The starting design is an 82-residue helical minibinder that rests its second and third helices against the target, a putative transposase YhgA-like domain-containing protein from Enterobacteriaceae.

Target sequence: MTHRSMAALTLLQKHIHQRDIATLTDQLVTLLMADTLSSPLVMTLIQYLIQAGESADSEAFVRELAQRVPQHGDALMTIAQQLEQKGIEKGIEKGIQLGEQRGIEKGRYEGGREATLKIARTMLQNGIDSSTVMKMTGLTEDDLAQIRH

Starting binder sequence: GAIQRFLRSARKAIRRVRRSGRFTPDDRREFRRLVDEAILFLIDMAREDEAGEPEGDPAERRADRRDIQENLAALLEILLNN

Folding the sequences together gives this model.
């Protein structure tokens, strides 16, 4: 028992540092099928494992448990549905953030060009030659042609 | 043996955190290790029951399983609330 416990503890410590808890699925099914844990304890344990792991697909993990452990199927499916809803909410949040970031970046680019055109216009109005204006602002001759009209 | 040593360690760690009201990163690592150990004991017991005759006195085995489960619940409660 002592040697087995030490070896088992070492293996489990490696699982706790792993990014994917799905490798414990068969062992968890064995434990849950024994039906010695109350449903609240099962729920708490699964929530801990999801939080402790960095599984790429915790929803799939929980759905597999629900399929293989009918005694806790309803409770496990509730967790899976909550994970699905969180994934949908995260996707919507990221979509909004990306759209806002892209809008800010576009606005900054467009604002910068407008400011450069204004500077170039002022330089031309003050008698600075087009060649010097192009060198100082980075604008093309076509850009300056638009300003002069 | 090994189960009784685990139970003493889990109870000591749980009592310490409850009394101090603090939960440090070292405590979190210890609690995670204890949770894993509890799970392994329960898996081993479930496999022994499924595969053949369980070892030891049935009454002591049931008491040990209950004690492991109770400590597992307490460990998880603290981990999830911190």
């Amino acid at each position: 028992m002592t040697h087995r416990s030490m070896a088992a503890l070492t293996l489990l410590q490696k699982h706790i540092h792993q990014r994917d808890i799905a490798t414990l699925t068969d062992q968890l099914v064995t434990l849950l099928m024994a039906d010695t844990l109350s449903s609240p304890l099962v729920m708490t344990l699964i929530q801990y494992l999801i939080q402790a792991g960095e599984s790429a697909d915790s929803e799939a993990f929980v759905r597999e448990l629900a399929q293989r452990v009918p005694q806790h199927g309803d409770a496990l499916m509730t967790i899976a549905q909550q994970l699905e809803q969180k994934g949908i909410e995260k996707g919507i949040e990221k979509g909004i953030q990306l759209g806002e970031q892209r809008g800010i970046e576009k606005g900054r680019y467009e604002g910068g060009r407008e400011a450069t055109l204004k500077i170039a216009r002022t330089m031309l109005q003050n008698g600075i030659d087009s060649s010097t204006v192009m060198k100082m602002t980075g604008l093309t001759e076509d850009d300056l042609a638009q300003i002069r009209h | 043996g090994a189960i009784q040593r685990f139970l003493r360690s889990a109870r000591k760690a749980i009592r310490r955190v409850r009394r101090s009201g603090r939960f440090t990163p070292d405590d979190r690592r210890e609690f995670r290790r204890l949770v894993d150990e509890a799970i392994l004991f329960l898996i081993d017991m479930a496999r022994e029951d499924e595969a053949g005759e369980p070892e030891g006195d049935p009454a002591e085995r049931r008491a040990d399983r209950r004690d492991i489960q109770e400590n597992l619940a307490a460990l998880l409660e603290i981990l999830l609330n911190n």

Along binder helix 2, R32 and V35 lie against target Y48, while D36 and L40 cover a patch formed by target A8, L9, L12 and I16. Binder I39 meets target L45, and binder L42, I43 and A46 settle around target Q27, T30 and L31. From helix 3, R65 and Q69 reach the target loop carrying T36 and L37, while L76, L79 and L80 gather around target Y48. Every structure and every change in binding described here is a computational prediction, unconfirmed by experiment.

Each round alters the running best, which at first is the starting design. What happens with L79Q, in helix 3? The swap is predicted to be neutral. Glutamine lies against target Y48 as leucine does, which suggests that this contact does not require a fully hydrophobic side chain. With no advantage to the change, L79 stays.

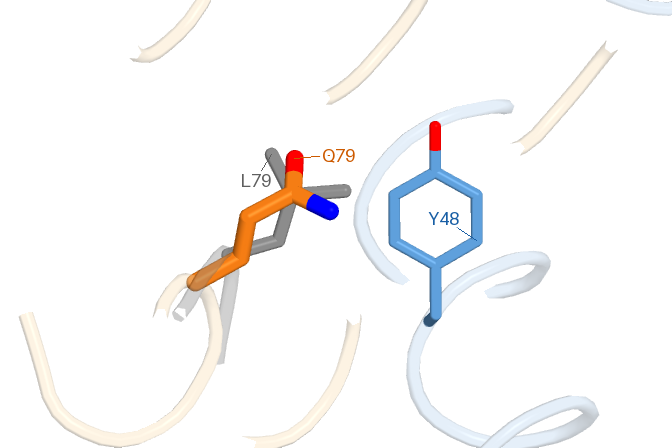
L79Q beside target Y48, with the old side chain in gray, the new one in orange and target residues in blue. The close-ups each come from a single predicted structure, whose polar contacts are dashed; the text counts only contacts that most of the models share.

How does R47H, in helix 2, compare? It comes out about level by the score and is not kept. Arginine only grazes target Q27 and T30, whereas histidine rests more fully on T30. That closer fit apparently adds little by itself.

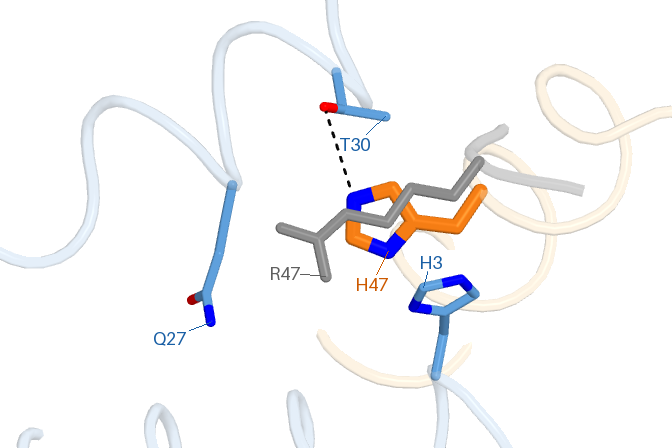
R47H with target H3, Q27 and T30.

What does L80T do in helix 3? It is predicted to leave binding much the same. Leucine touches target T44 and Y48, while the shorter threonine just brushes T44. Elsewhere, binder D36 gains a hydrogen bond to target Y48, which may offset the lost packing. The running best is unchanged.

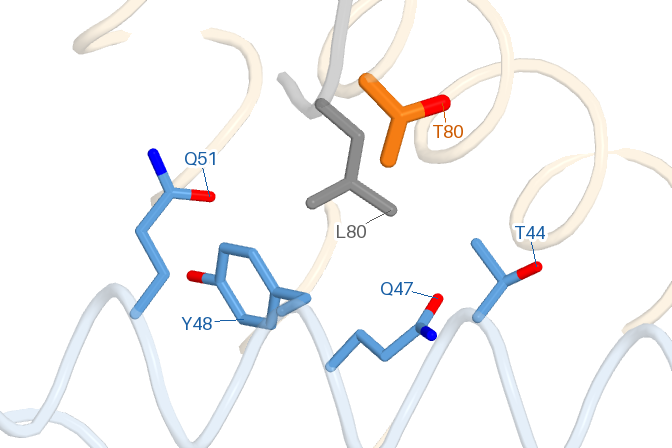
L80T with target T44, Q47, Y48 and Q51.

And Q69Y, in the same helix? This swap is predicted to diminish binding. Glutamine hydrogen-bonds to target T36, including its backbone, and leans on target L37. The tyrosine variant cannot be placed reliably, so its contacts are unknown, but a rigid aromatic ring may be too bulky beside this loop. The swap is dropped.

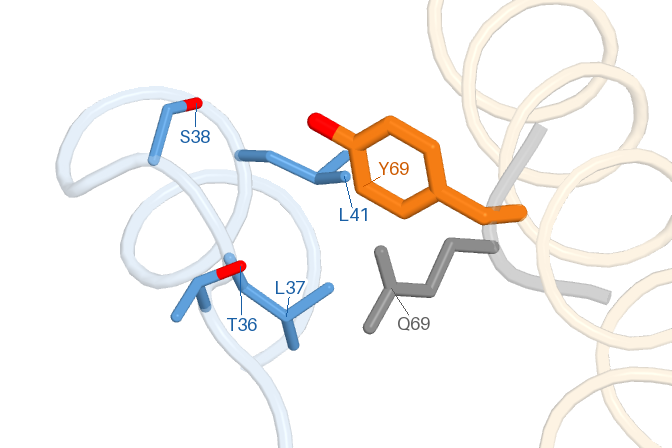
Q69Y with target T36, L37, S38 and L41.

What comes of E48A, in helix 2? It is predicted to boost binding, and the variant becomes the running best. Neither glutamate nor alanine keeps a steady hold on the target, so the contacts do not explain the gain. Alanine generally favors helices, and a more stable helix is one possible reason.

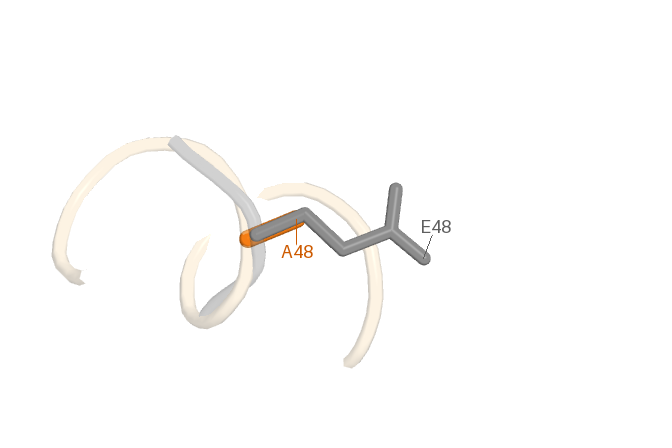
E48A on the binder, with no target residue near enough to draw.

With E48A carried forward, how does A46Y fare in helix 2? It is far inferior by the score, and A46 stays. Alanine sits against target T30. Tyrosine keeps that contact and extends to target A34, while binder L80 gains contact with target T44. Touching more of the target need not mean fitting it better: the helices probably approach closely here, leaving comfortable room for a methyl group but not for a ring.

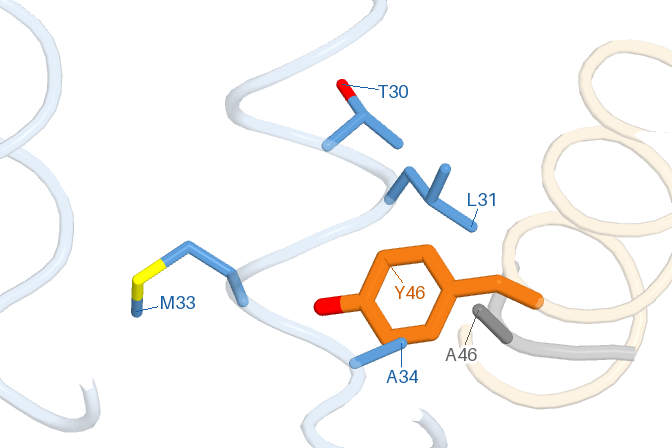
A46Y with target T30, L31, M33 and A34.

What is the effect of Q69W, in helix 3? It is predicted to be strongly deleterious and is set aside. In the running best, glutamine hydrogen-bonds to target T36 and touches target L37 and L41, whereas the tryptophan variant has no dependable placement. Tryptophan is larger than tyrosine and the setback is larger too, consistent with limited space beside the loop.

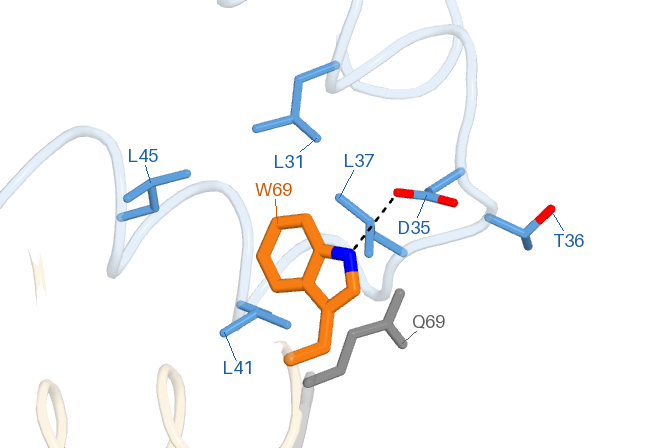
Q69W with target L31, D35, T36, L37, L41 and L45.

Where does D44Y, in helix 2, leave the design? Predicted binding falls, so aspartate remains. It has no lasting target contact in the running best, while tyrosine lies against target S5 and hydrogen-bonds to it. These new contacts do not account for the decline, though losing a negative charge near target R4 might contribute.

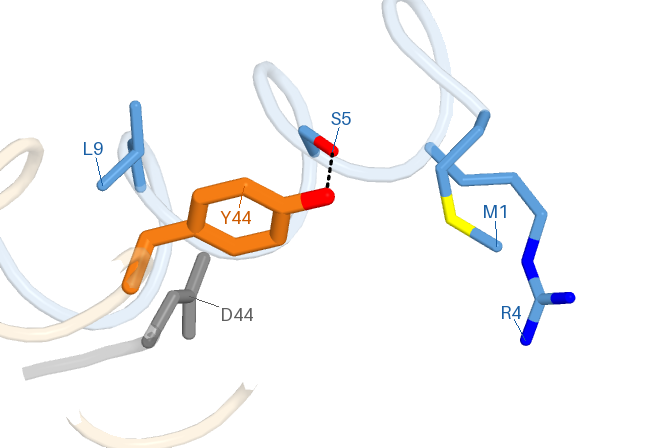
D44Y with target M1, R4, S5 and L9.

What follows from L72N, in helix 3? The swap is predicted to diminish binding sharply and is discarded. Leucine makes a hydrophobic contact with target L41, and with asparagine the arrangement of the complex becomes uncertain. A polar amide is costly to bury without hydrogen-bond partners, so it may disturb this contact or the packing of the binder itself.

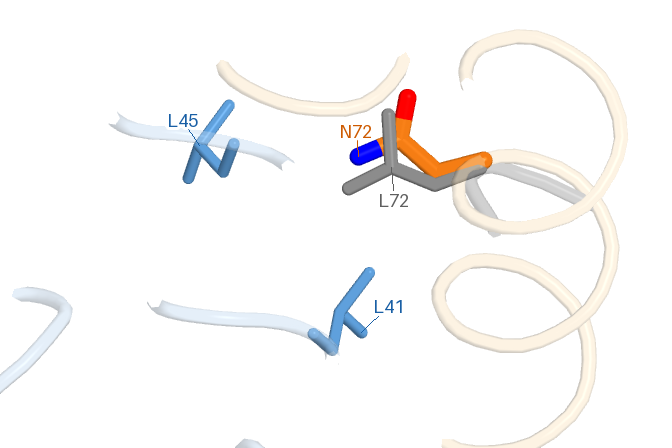
L72N, with the variant laid onto the earlier design's pose, beside target L41 and L45.

How does the design respond to R5V, in helix 1? The variant is inferior by the score, and R5 is retained. Neither side chain engages the target consistently, so the interface offers no explanation. Valine branches close to the backbone and suits helices less well than arginine, which could matter for the fold.

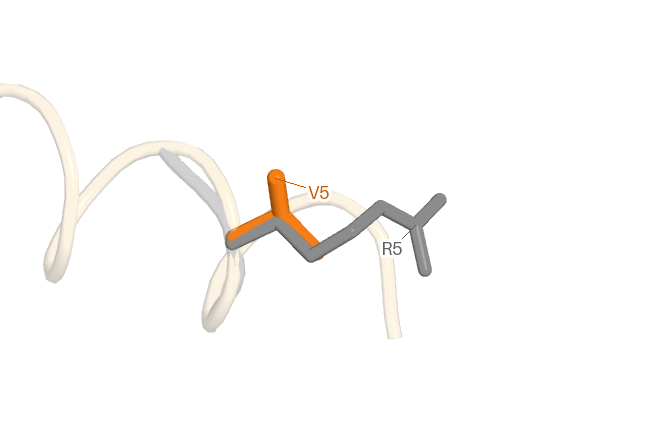
R5V, with the old binder laid onto the new pose and no target residue close enough to show.

What if one round combines I39W in helix 2 with L72I and L76I in helix 3? Together they are predicted to be highly deleterious, and none is kept. Beforehand, binder I39 meets target L45, binder L72 meets target L41, and binder L76 spans target T44, L45 and Y48. Afterward, no trustworthy pose emerges. Tryptophan may overfill this largely hydrophobic patch, and isoleucine's different branching may spoil the fit, but no single swap can be blamed.

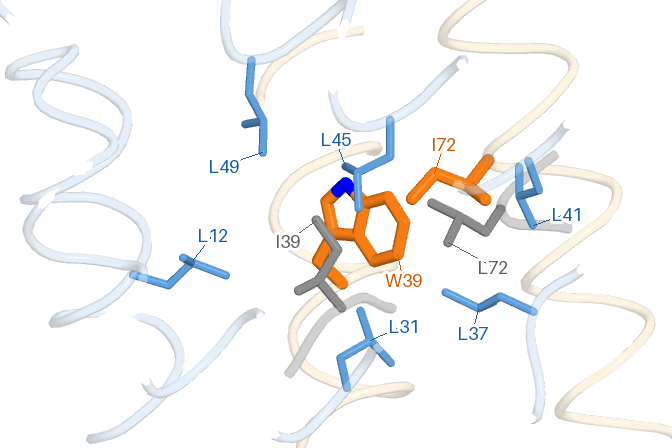
I39W and L72I with target L12, L31, L37, L41, L45 and L49.

What about E50Y, in helix 2? By the score it is far inferior to the running best and goes no further. Glutamate skims target T30, whereas tyrosine finds no stable contact. So faint a contact hardly explains so large a drop, and the cause may instead be difficulty accommodating the ring.

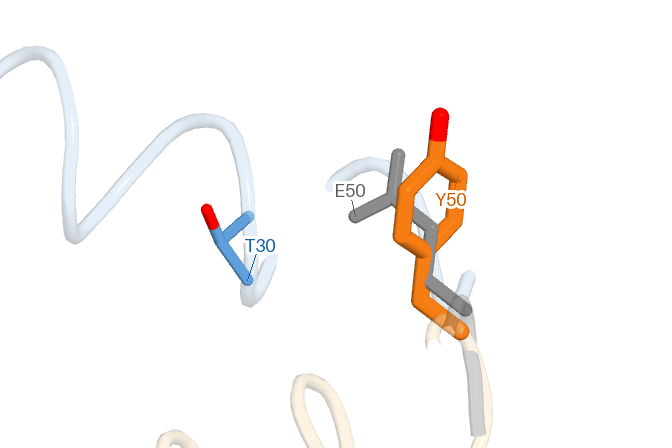
E50Y beside target T30.

How does Q4R, in helix 1, turn out? It is predicted to be deleterious, so glutamine stays. Neither residue at this binder position holds a contact with the target. Elsewhere, binder E37 comes against target L9 and binder L80 against target T44, additions that leave the decline unexplained.

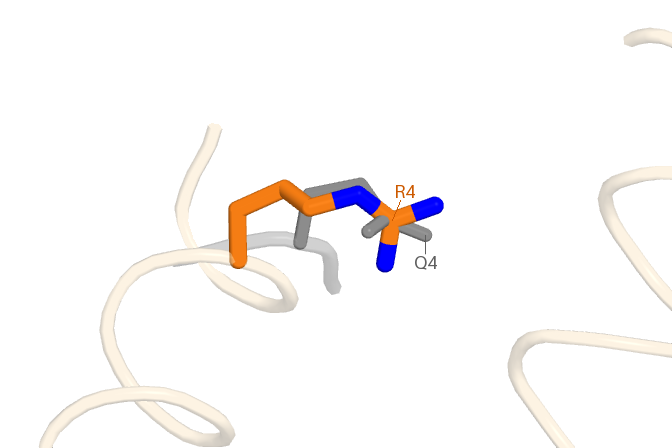
Q4R on the binder, with no target residue within drawing range.

What does R65Q bring to helix 3? The swap is predicted to diminish binding and is not adopted. Both side chains rest on target T36, and the variant adds a salt bridge between binder E53 and target R4. Arginine's length or positive charge may supply something that glutamine cannot, although the contacts do not show what.

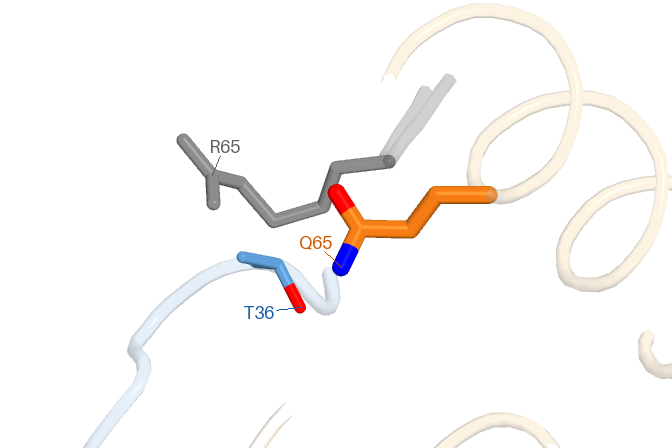
R65Q beside target T36.

How do I43Q in helix 2 and R65Y and L72W in helix 3 perform together? A large loss of binding is predicted, and the running best stands. There, binder I43 nestles against target Q27 and L31, binder R65 against target T36, and binder L72 against target L41. The variant cannot be positioned with confidence. Added polarity at a hydrophobic contact and crowding by the rings are both plausible causes, which this round cannot separate.

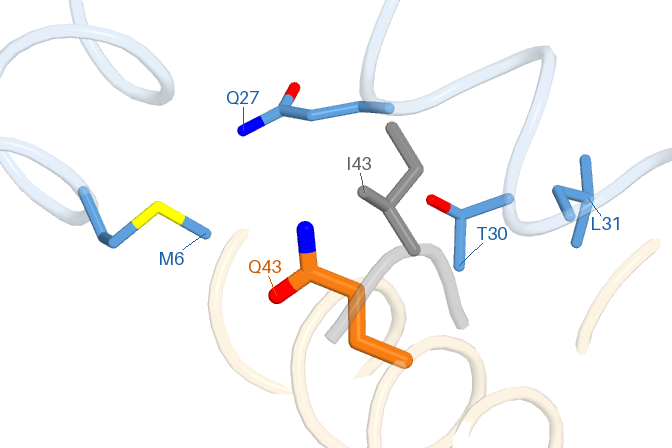
I43Q with target M6, Q27, T30 and L31.

What happens when R47E reverses a charge in helix 2? The swap is predicted to be beneficial, and it joins E48A in the running best. Glutamate, like arginine, only brushes target Q27 and T30. Elsewhere, binder D36 gains a hydrogen bond to target Y48, and binder A46 gains contact with target L31. Since histidine here makes no clear difference, the benefit may come from adding a negative charge more than from removing arginine.

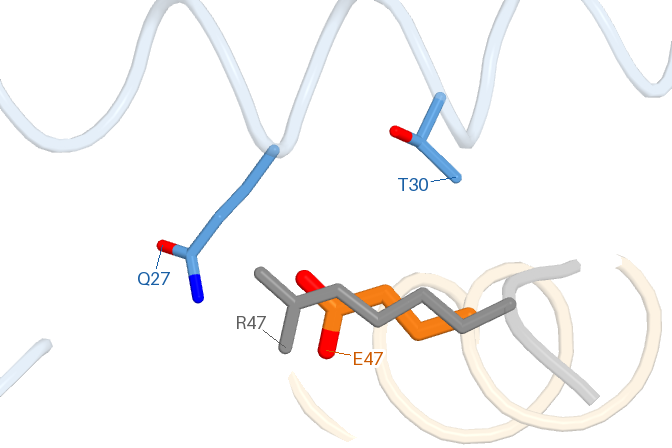
R47E with target Q27 and T30.

What is the result of V35A and E50A in helix 2, along with Q69I in helix 3? The combination is superior by the score, and all three swaps enter the running best. Binder A35 still touches target Y48, while A50 has only a glancing contact with target T30, where glutamate had come to rest. Binder I69 gives up glutamine's hydrogen bonds to target T36 and its contact with target L41, but lies against T36 and L37.

The surroundings shift as well. Binder R32 gains a backbone hydrogen bond to target Y48, binder E47 settles on target T30, and binder A73 takes over from L72 against target L41. Compact, hydrophobic isoleucine may suit the loop better than the aromatic rings do, but no swap in this group can be credited alone.

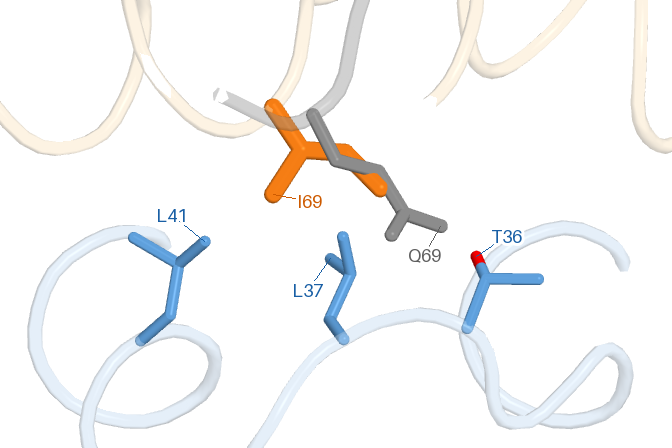
Q69I with target T36, L37 and L41.

How does A51I, in helix 2, measure up? It is predicted to be neutral, so alanine stays. Isoleucine reaches target H3, where alanine has no steady partner, and binder D44 and A48 pick up contacts with target T2 and H3, respectively. This end of the target chain may be too flexible for such contacts to add much.

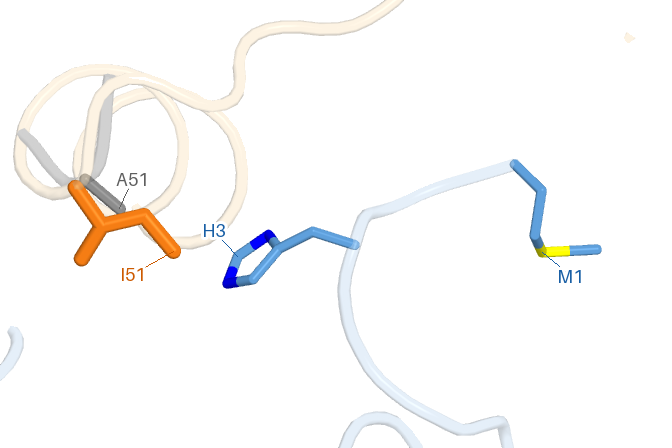
A51I with target M1 and H3.

The best design overall carries V35A, R47E, E48A, E50A and Q69I. It is far superior to the starting design by the score, and its interface is predicted with confidence.

Final binder sequence: GAIQRFLRSARKAIRRVRRSGRFTPDDRREFRRLADEAILFLIDMAEADAAGEPEGDPAERRADRRDIIENLAALLEILLNN

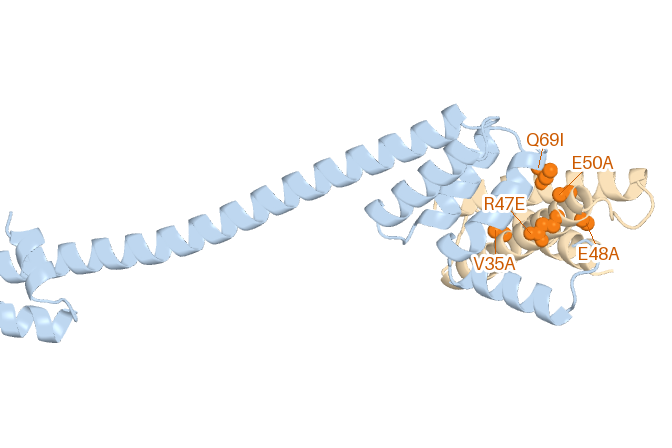
The whole final complex, with the target in pale blue, the binder in pale orange and the side chains that differ from the start as orange spheres.

For this target, the predictions favor a binder face built around aliphatic side chains. Binder I39 and L76 cover target L45 and Y48, while binder L40, L42 and I43 cover the surface around target L12, I16 and L31. Alanine serves at binder positions 35, 46 and 73, and leucine is preferred to asparagine at 72. Beside the target loop at T36, the favored binder residues are arginine at 65 and a medium-sized, nonaromatic side chain such as isoleucine at 69. Binder positions 79 and 80 are more forgiving, each tolerating a polar swap.

Around that face, the predictions favor acidic side chains near the target's arginines. In the final model, binder D44 and E47 form salt bridges with target R4, and binder D36 pairs with target R19 while hydrogen-bonding to target Y48. The predictions argue against aromatic rings at binder positions 44, 46, 50 and 69, against combined swaps that bring bulk or polarity into the hydrophobic center, and against assuming that helix 1 can change freely because it lies off the interface.